# An antibody Fv against a DUF317 domain-containing protein

This site on a DUF317 domain-containing protein posed a problem of mixed chemistry. Its largely helical surface placed acidic side chains among alanines, leucines and a methionine, so a binder had to cover nonpolar patches while compensating any charge it took out of water.

Target sequence: MTVAPPGPGFSTSVEALRLREWLLGPGQATLVMDQFSADEFHLVVDDRADVHVNSKDGSFYLGWFPSGRPGTDGEGWKIAVTGTAKVRGYQMSFDTETPADVVAAAVARVLETSRRV

Starting Fv: VH: QVQLVQSGAEVKKPGSSVKVSCKASGYTFTDSAISWVRQAPGQGLEYLGYILIYYDRANYNEKFKGRVTITADKSTSTAYMELSSLRSEDTAVYYCARSDYTPNGYQVLGVWGQGTMVTVSS VL: DVVMTQSPLSLPVTLGQPASISCRSSQSFELYAGLAEFNWFQQRPGQSPRRLIYKISNRDSGVPDRFSGSGSGTDFTLKISRVEAEDVGVYYCMQKLLSLLTFGQGTKLEIK

Modelled complex:
């Protein structure tokens, strides 16, 4: 859907052409990190100050690379879920400029899929 | 104005449960976490846990895991803390406190409720 | 396990004199890539705690400029440049590390 400028004969300003505002900027990584309970996850900060979160059972990983992961084109976040003998796991990545709020939504959804009935 | 209003004082017997409410107003409830902190008479502050409202995800102090349950009702902007298997040592004032989780405004325990006295006696 | 140790636990001060409260964490603040949060709280007699200082050194809204916070690593300090009668109460430091929030024991400030 597109927004057209006002046509000839309109007395109003061009305010109908306002740009959509997106959430921008990397925000606060605590929005992601506060989802990980200490009884199920542990955190390691490496010598580059990159942050690694692993579930204690080894089935979930989140990496936060505030300056970009070495050897990548600006990877700021990585999420990985371990597969089973029958079904492959998966991974996803976000660049350093991705808002932490967006990463937090992805993490929340991944963690929700792990809940047992 | 941001406010947290808690339910009234409770007198309970050992072995029972108590559920304290914390009604939030003056801000978007889902942009916050609600934490619970208690203070026994003459003692310091002791953290119990928090709930991330948007995600409905609670995290607990290990000391209380298994006895404490923290929940929220988004439709009434109210958080709850339930403590089970009460003992006399659980006699305390229980506070809720708000942390701001907006994308640009992260702050921890900035607004506190008035406290709820819970007395556990036989 | 994070332990927050405050010193002194009792602080009698003459009106108008400075006061200083120390807090030491068993875990270095810098080890967590800026994810740690360090705050100071005041609890006046009969009242709920009130946040004074957030993120080590930022005064909360309505907090007088005679209060200041500083520190790094494991050592943090709250200073009051000139103690007033309204400053009586208990002061708590707090560190948040991931999902864990730990309070110090409290420092009771009194006018002598």
């Amino acid at each position: 859907m597109t927004v057209a400028p006002p046509g000839p004969g309109f007395s109003t300003s061009v305010e109908a052409l306002r740009l959509r505002e997106w959430l921008l900027g990397p925000g606060q990584a605590t929005l992601v990190m506060d989802q990980f309970s200490a009884d199920e996850f542990h955190l390691v900060v490496d010598d580059r100050a990159d942050v690694h979160v692993n579930s204690k059972d080894g089935s979930f990983y989140l990496g936060w690379f505030p300056s970009g992961r070495p050897g990548t084109d600006g990877e700021g976040w990585k999420i990985a879920v371990t597969g089973t003998a029958k079904v492959r796991g998966y991974q996803m990545s976000f660049d350093t400029e991705t808002p932490a709020d967006v990463v937090a939504a992805a993490v929340a959804r991944v963690l929700e899929t792990s809940r047992r009935v | 104005q941001v406010q947290l209003v808690q339910s009234g004082a409770e007198v309970k017997k050992p072995g029972s449960s108590v559920k304290v409410s914390c009604k939030a107003s003056g801000y978007t409830f889902t942009d916050s976490a609600i934490s619970w902190v208690r203070q026994a008479p003459g003692q310091g502050l002791e953290y119990l846990g928090y709930i991330l409202i948007y995600y409905d995800r609670a995290n607990y102090n290990e000391k209380f895991k298994g006895r404490v349950t923290i929940t929220a009702d988004k439709s009434t902007s109210t958080a709850y803390m339930e403590l089970s298997s009460l003992r006399s040592e659980d006699t305390a004032v229980y506070y809720c406190a708000r942390s701001d989780y907006t994308p640009n405004g992260y702050q921890v325990l900035g607004v506190w409720g008035q406290g709820t006295m819970v007395t556990v006696s036989s | 396990d994070v332990v927050m140790t405050q010193s002194p636990l009792s602080l009698p001060v003459t009106l108008g004199q400075p006061a200083s409260i120390s807090c030491r964490s068993s875990q270095s603040f810098e080890l967590y890539a800026g994810l740690a949060e360090f705050n100071w709280f005041q609890q006046r007699p009969g009242q709920s705690p009130r946040r004074l200082i957030y993120k080590i050194s930022n005064r909360d809204s309505g907090v007088p400029d005679r209060f200041s916070g500083s520190g790094s690593g494991t050592d943090f300090t709250l200073k009051i440049s000139r103690v007033e009668a309204e400053d009586v109460g208990v002061y708590y430091c707090m560190q948040k590390l991931l999902s864990l929030l730990t309070f110090g024991q409290g420092t009771k400030l009194e006018i002598k």

All structures and binding changes were computed predictions, not measurements. Each variant was built on the best design so far, called the reference, and numbering ran sequentially along each chain.

## The light-chain loops and CDR-H3

Predicted binding for the variant with light-chain L35V and L98K seemed far weaker than for the reference. Light-chain L35 had rested against target A29, T30, M33, V51 and W64, and light-chain L98 against target M33 and L43. The variant could not be placed reliably. Shortening one leucine and replacing the other with a charge plausibly spoiled this nonpolar fit.

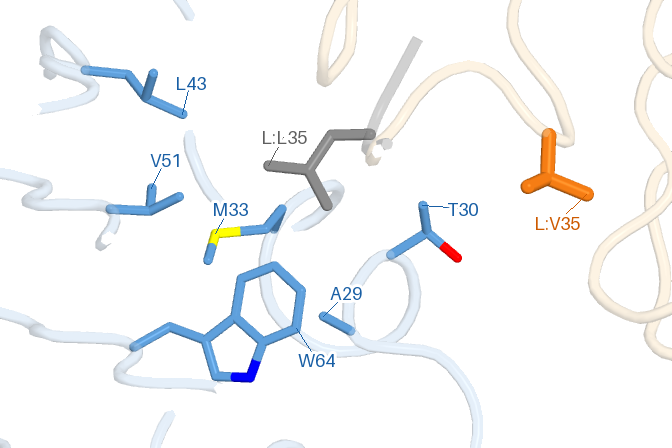
Light-chain L35V is overlaid on the earlier pose near target A29, T30, M33, V51 and W64, with the old side chain gray, the new one orange and the target blue. These views use one predicted model apiece and draw its polar contacts as dashes; only those that persist from model to model count as bonds in the text.

Heavy-chain Y101N with light-chain K96R probably left the Fv binding far less tightly, as modelled. Both original residues had engaged target D34, the lysine by a salt bridge and the tyrosine by a hydrogen bond and packing that extended to target L31. No dependable pose emerged, but keeping a positive charge was evidently not enough in this pair.

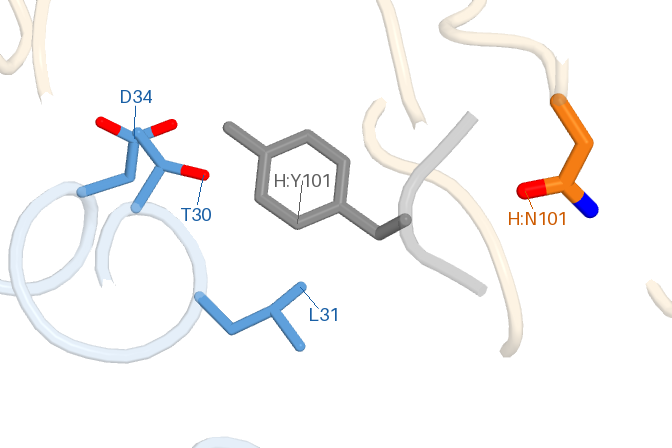
Heavy-chain Y101N is overlaid on the earlier pose beside target T30, L31 and D34.

## The edge of CDR-H2

Per the model, binding after heavy-chain Y54R moved upward. The tyrosine had made no stable contact, whereas the arginine formed a salt bridge with target D101, and neighboring heavy-chain Y55 gained hydrogen bonds to the same aspartate. A long, positive side chain apparently suited this acidic spot, and the swap was carried forward.

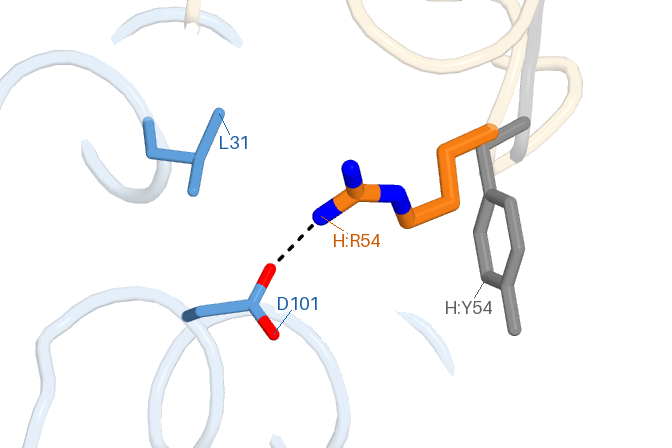
Heavy-chain Y54R is shown with target L31 and D101.

## CDR-H3, CDR-L3 and their neighbors

Heavy-chain G105D was classed as affinity-neutral in the prediction. Glycine and aspartate alike only grazed target Q28, suggesting that the added charge had little to interact with. The swap was not kept.

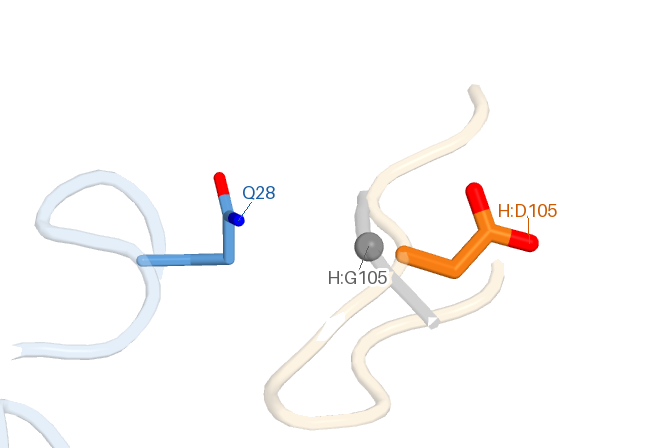
Heavy-chain G105D is shown beside target Q28.

The variant with heavy-chain D100L and light-chain L98F behaved in the model as an improved binder and became the reference. The phenylalanine lay against target L43, as the leucine had, while heavy-chain position 100 made no lasting contact in either form. A larger nonpolar surface or one less negative charge near an acidic target could have helped, but neither swap was isolated.

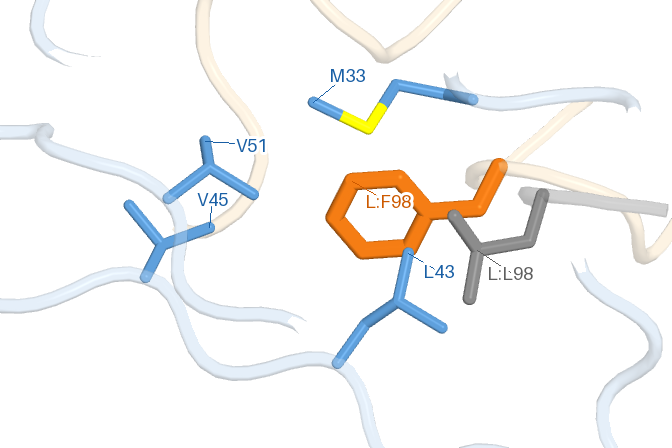
Light-chain L98F is shown among target M33, L43, V45 and V51.

With heavy-chain G105V and light-chain K96H, computed binding seemed far weaker than for the reference. The glycine had only skimmed target Q28, and the variant gave no trustworthy pose. Histidine, shorter than lysine and mostly uncharged, would be unlikely to keep the salt bridge to target D34, although valine might also have strained CDR-H3.

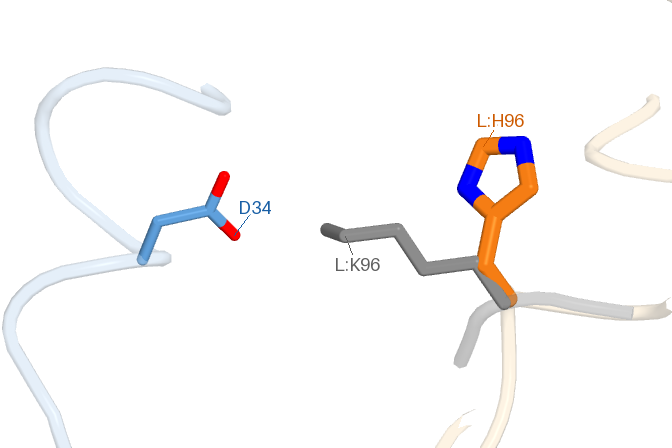
Light-chain K96H is overlaid on the earlier pose beside target D34.

Heavy-chain R54S with Y106A was predicted to leave the Fv binding less tightly. Serine gave up the salt bridge to target D101, while alanine lost the tyrosine's hydrogen bond to target D34 and most of its contact with target T30. The arginine's earlier benefit suggested that its removal explained at least part of the decline.

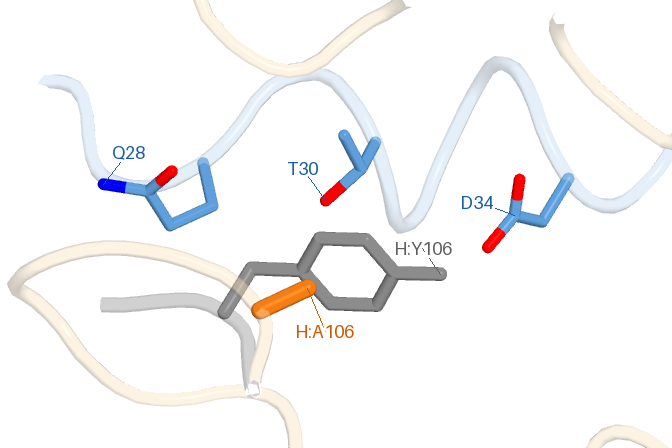
Heavy-chain Y106A is shown with target Q28, T30 and D34.

## The helices facing CDR-H2

After heavy-chain Y50F and light-chain K96F, modelled binding moved sharply downward. Both phenylalanines touched target D34, but the tyrosine's hydrogen bond to its backbone and the lysine's salt bridge were gone. Enclosing a carboxylate with nonpolar rings while removing its countercharge was a likely cost.

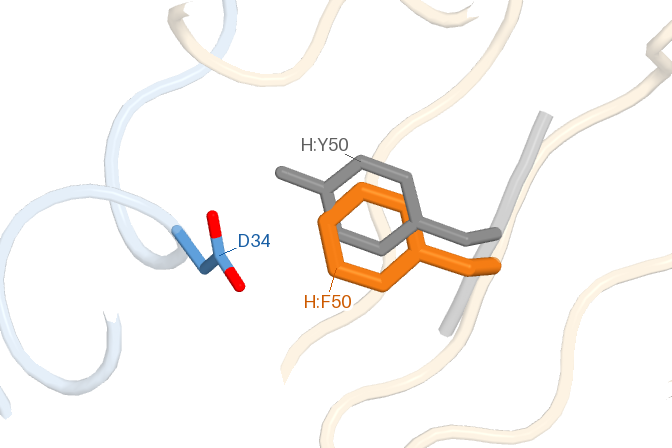
Heavy-chain Y50F is shown against target D34.

Heavy-chain Y55T with T102A was computed to be affinity-reducing. The tyrosine had spanned target L31, Q35, A104, A105 and A108 and hydrogen-bonded to the A105 backbone, whereas threonine reached only Q35, A104 and A108. A new backbone hydrogen bond from heavy-chain A102 to target Q28 apparently did not make up for the smaller footprint.

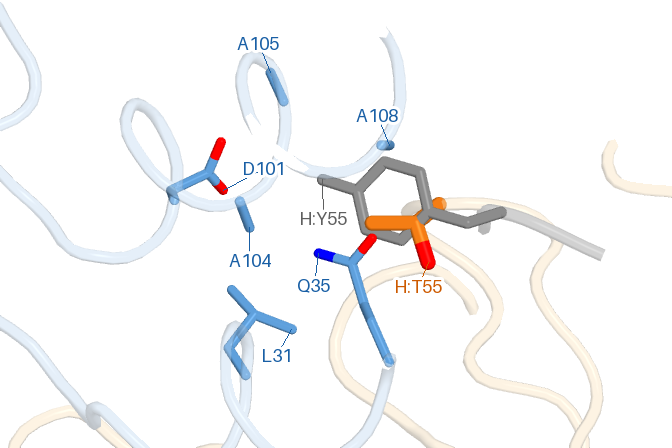
Heavy-chain Y55T is shown with target L31, Q35, A104, A105 and A108.

## Along CDR-H3 and the light-chain rim

The variant with heavy-chain P103Y and G105D behaved in the prediction much like the reference. Where proline had scarcely reached the target, tyrosine lay against target L23, G25 and G27 and hydrogen-bonded to the backbone of L24, G25 and G27. The aspartate stayed at the fringe of target Q28, and heavy-chain Y55 lost its bond to target A105. The extra contacts brought no net gain, and neither swap was kept.

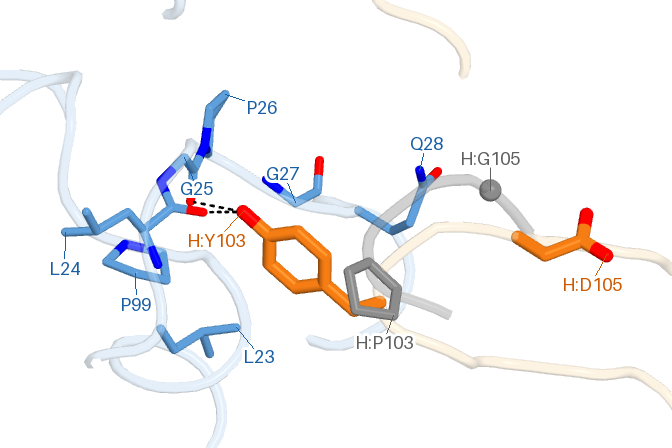
Heavy-chain P103Y and G105D are shown with target L23 through Q28 and P99.

For light-chain E30L with L31K, predicted binding strength seemed level with the reference. Light-chain position 30 had no consistent contact before or after, and position 31 only brushed target V45. These side chains were probably too peripheral to matter, and the reference stood.

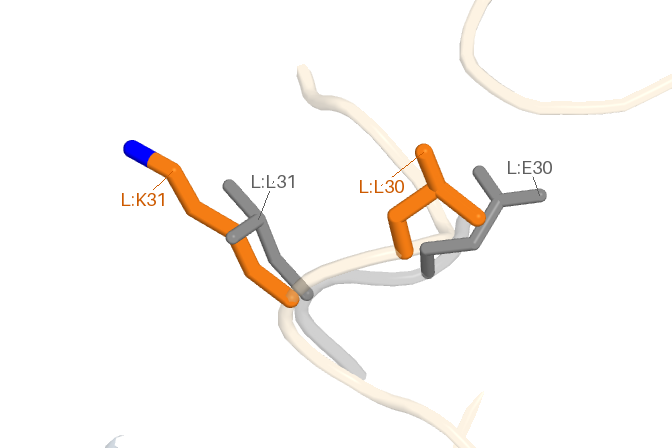
Light-chain L31K and E30L are shown with no target residue near enough to draw.

Heavy-chain Y101E, as modelled, left the Fv binding much less tightly. The tyrosine had covered target T30, L31 and D34 and hydrogen-bonded to D34, while glutamate touched only target Q28. Heavy-chain Y106 also lost its bond to target D34. This single swap showed the position's importance, probably because it both removed the ring and brought a negative charge near the aspartate.

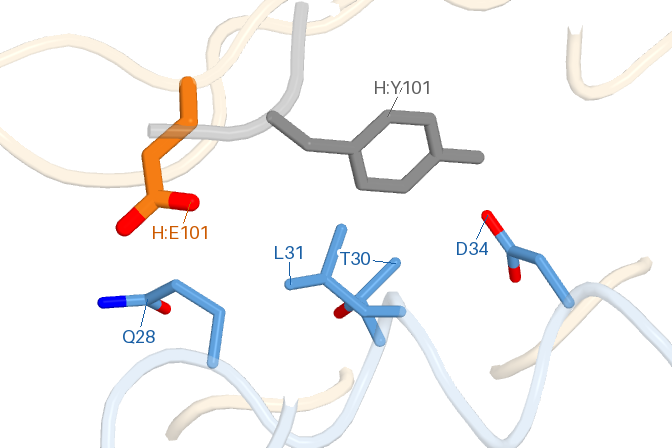
Heavy-chain Y101E is shown with target Q28, T30, L31 and D34.

Per the model, binding after heavy-chain G105D and light-chain L101V moved neither up nor down, and the pair was set aside. The aspartate again grazed target Q28, and light-chain position 101 had no stable contact either way. Heavy-chain Y106 lost its hydrogen bond to target D34, which suggested that this bond was dispensable.

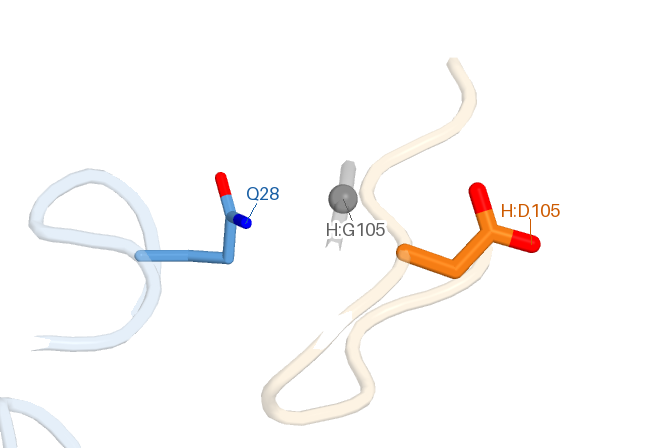
Heavy-chain G105D is shown next to target Q28.

Heavy-chain V108P with light-chain L97I was classed as affinity-enhancing in the prediction, and both swaps entered the reference. Neither position held a target contact before or after. Light-chain L35 traded target V51 for A29, and heavy-chain Y106 lost its bond to target D34. These contacts did not explain the gain, though altered loop shape or stiffness might have.

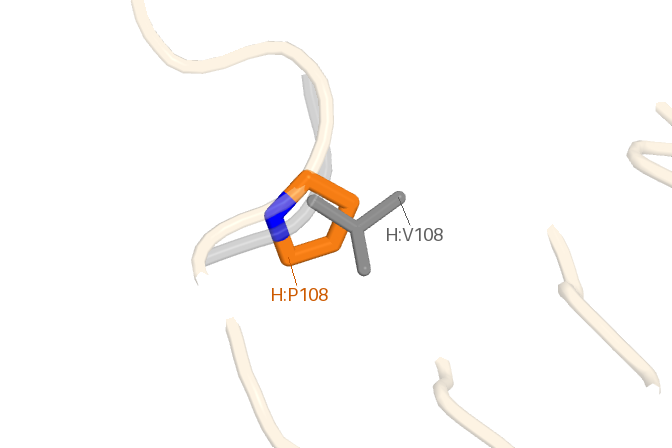
Heavy-chain V108P is shown with no target residue close enough to draw.

## Across CDR-H2 and the adjoining loops

The variant with heavy-chain N59T and light-chain F98K behaved in the model as a compromised binder. Threonine still touched target S37 but lacked the asparagine's hydrogen bonds to the backbone of target D34 and S37. Lysine kept contact with target L43 and added a bond to its backbone. The lost bonds, a charge on a nonpolar patch, or both could have been responsible.

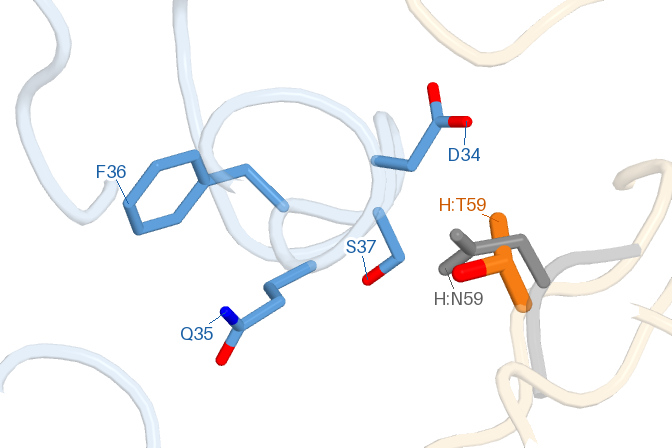
Heavy-chain N59T is shown with target D34, Q35, F36 and S37.

For heavy-chain L52T with G105Q, computed binding seemed far weaker than for the reference. The leucine had nestled against target L31, D34 and Q35, whereas threonine hardly reached D34. The glutamine gained a backbone hydrogen bond to target Q28. Lost leucine packing was the likelier cause, since heavy-chain position 105 had tolerated aspartate, but glutamine was never tested alone.

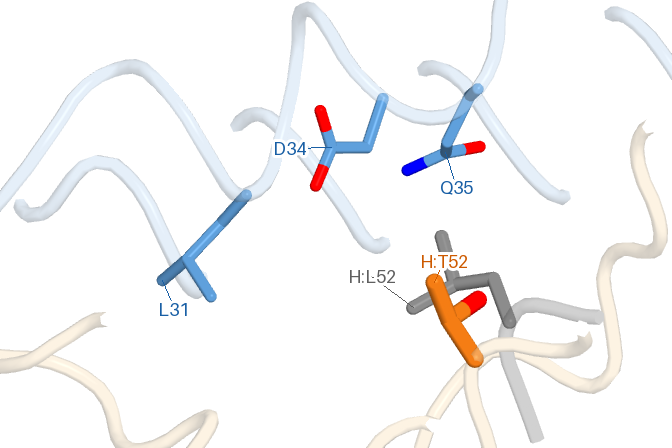
Heavy-chain L52T is shown with target L31, D34 and Q35.

Heavy-chain Y50K with Y55M was expected to leave the Fv binding less tightly. Lysine formed a salt bridge with target D34 in place of the tyrosine's packing and backbone hydrogen bond. Methionine retained target L31, A104 and A108 but lost Q35 and A105. Another charge pair apparently could not compensate for what the two tyrosines had provided.

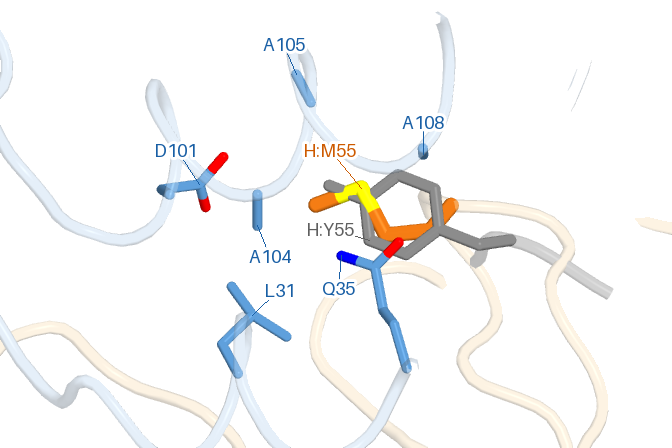
Heavy-chain Y55M is shown with target L31, Q35, A104, A105 and A108.

## The whole interface

The best design carried heavy-chain Y54R, D100L and V108P with light-chain L97I and L98F. It was predicted to bind far better than the start, with a confidently modelled interface.

Its sequence: VH: QVQLVQSGAEVKKPGSSVKVSCKASGYTFTDSAISWVRQAPGQGLEYLGYILIRYDRANYNEKFKGRVTITADKSTSTAYMELSSLRSEDTAVYYCARSLYTPNGYQPLGVWGQGTMVTVSS VL: DVVMTQSPLSLPVTLGQPASISCRSSQSFELYAGLAEFNWFQQRPGQSPRRLIYKISNRDSGVPDRFSGSGSGTDFTLKISRVEAEDVGVYYCMQKIFSLLTFGQGTKLEIK

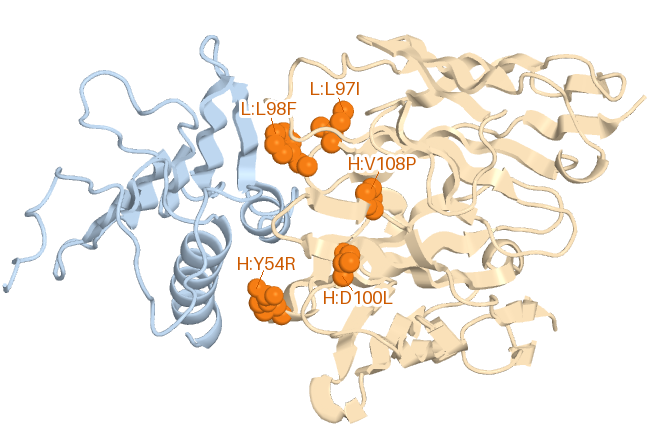
The final complex is shown with the target pale blue, the binder pale orange and the side chains changed from the start as orange spheres.

The predictions favored giving target D34 both polar partners and close packing: lysine at light-chain 96, tyrosines at heavy-chain 50 and 101, and leucine at heavy-chain 52. Around that center, they favored arginine at heavy-chain 54 for target D101, a broad tyrosine at heavy-chain 55 over the alanine-rich helix, and asparagine at heavy-chain 59 for the target backbone. Sizeable nonpolar residues at light-chain 35 and 98 suited the patch formed by target M33, L43 and W64. Among these positions, only heavy-chain 54 and 101 were tested singly, so the other preferences rested on paired swaps.

The predictions disfavored placing an acid near target D34, replacing its lysine partner, shrinking the main packing residues, or putting lysine against target L43. Extra contacts at the rim brought no net benefit, whereas one pair of loop swaps with no direct contact did.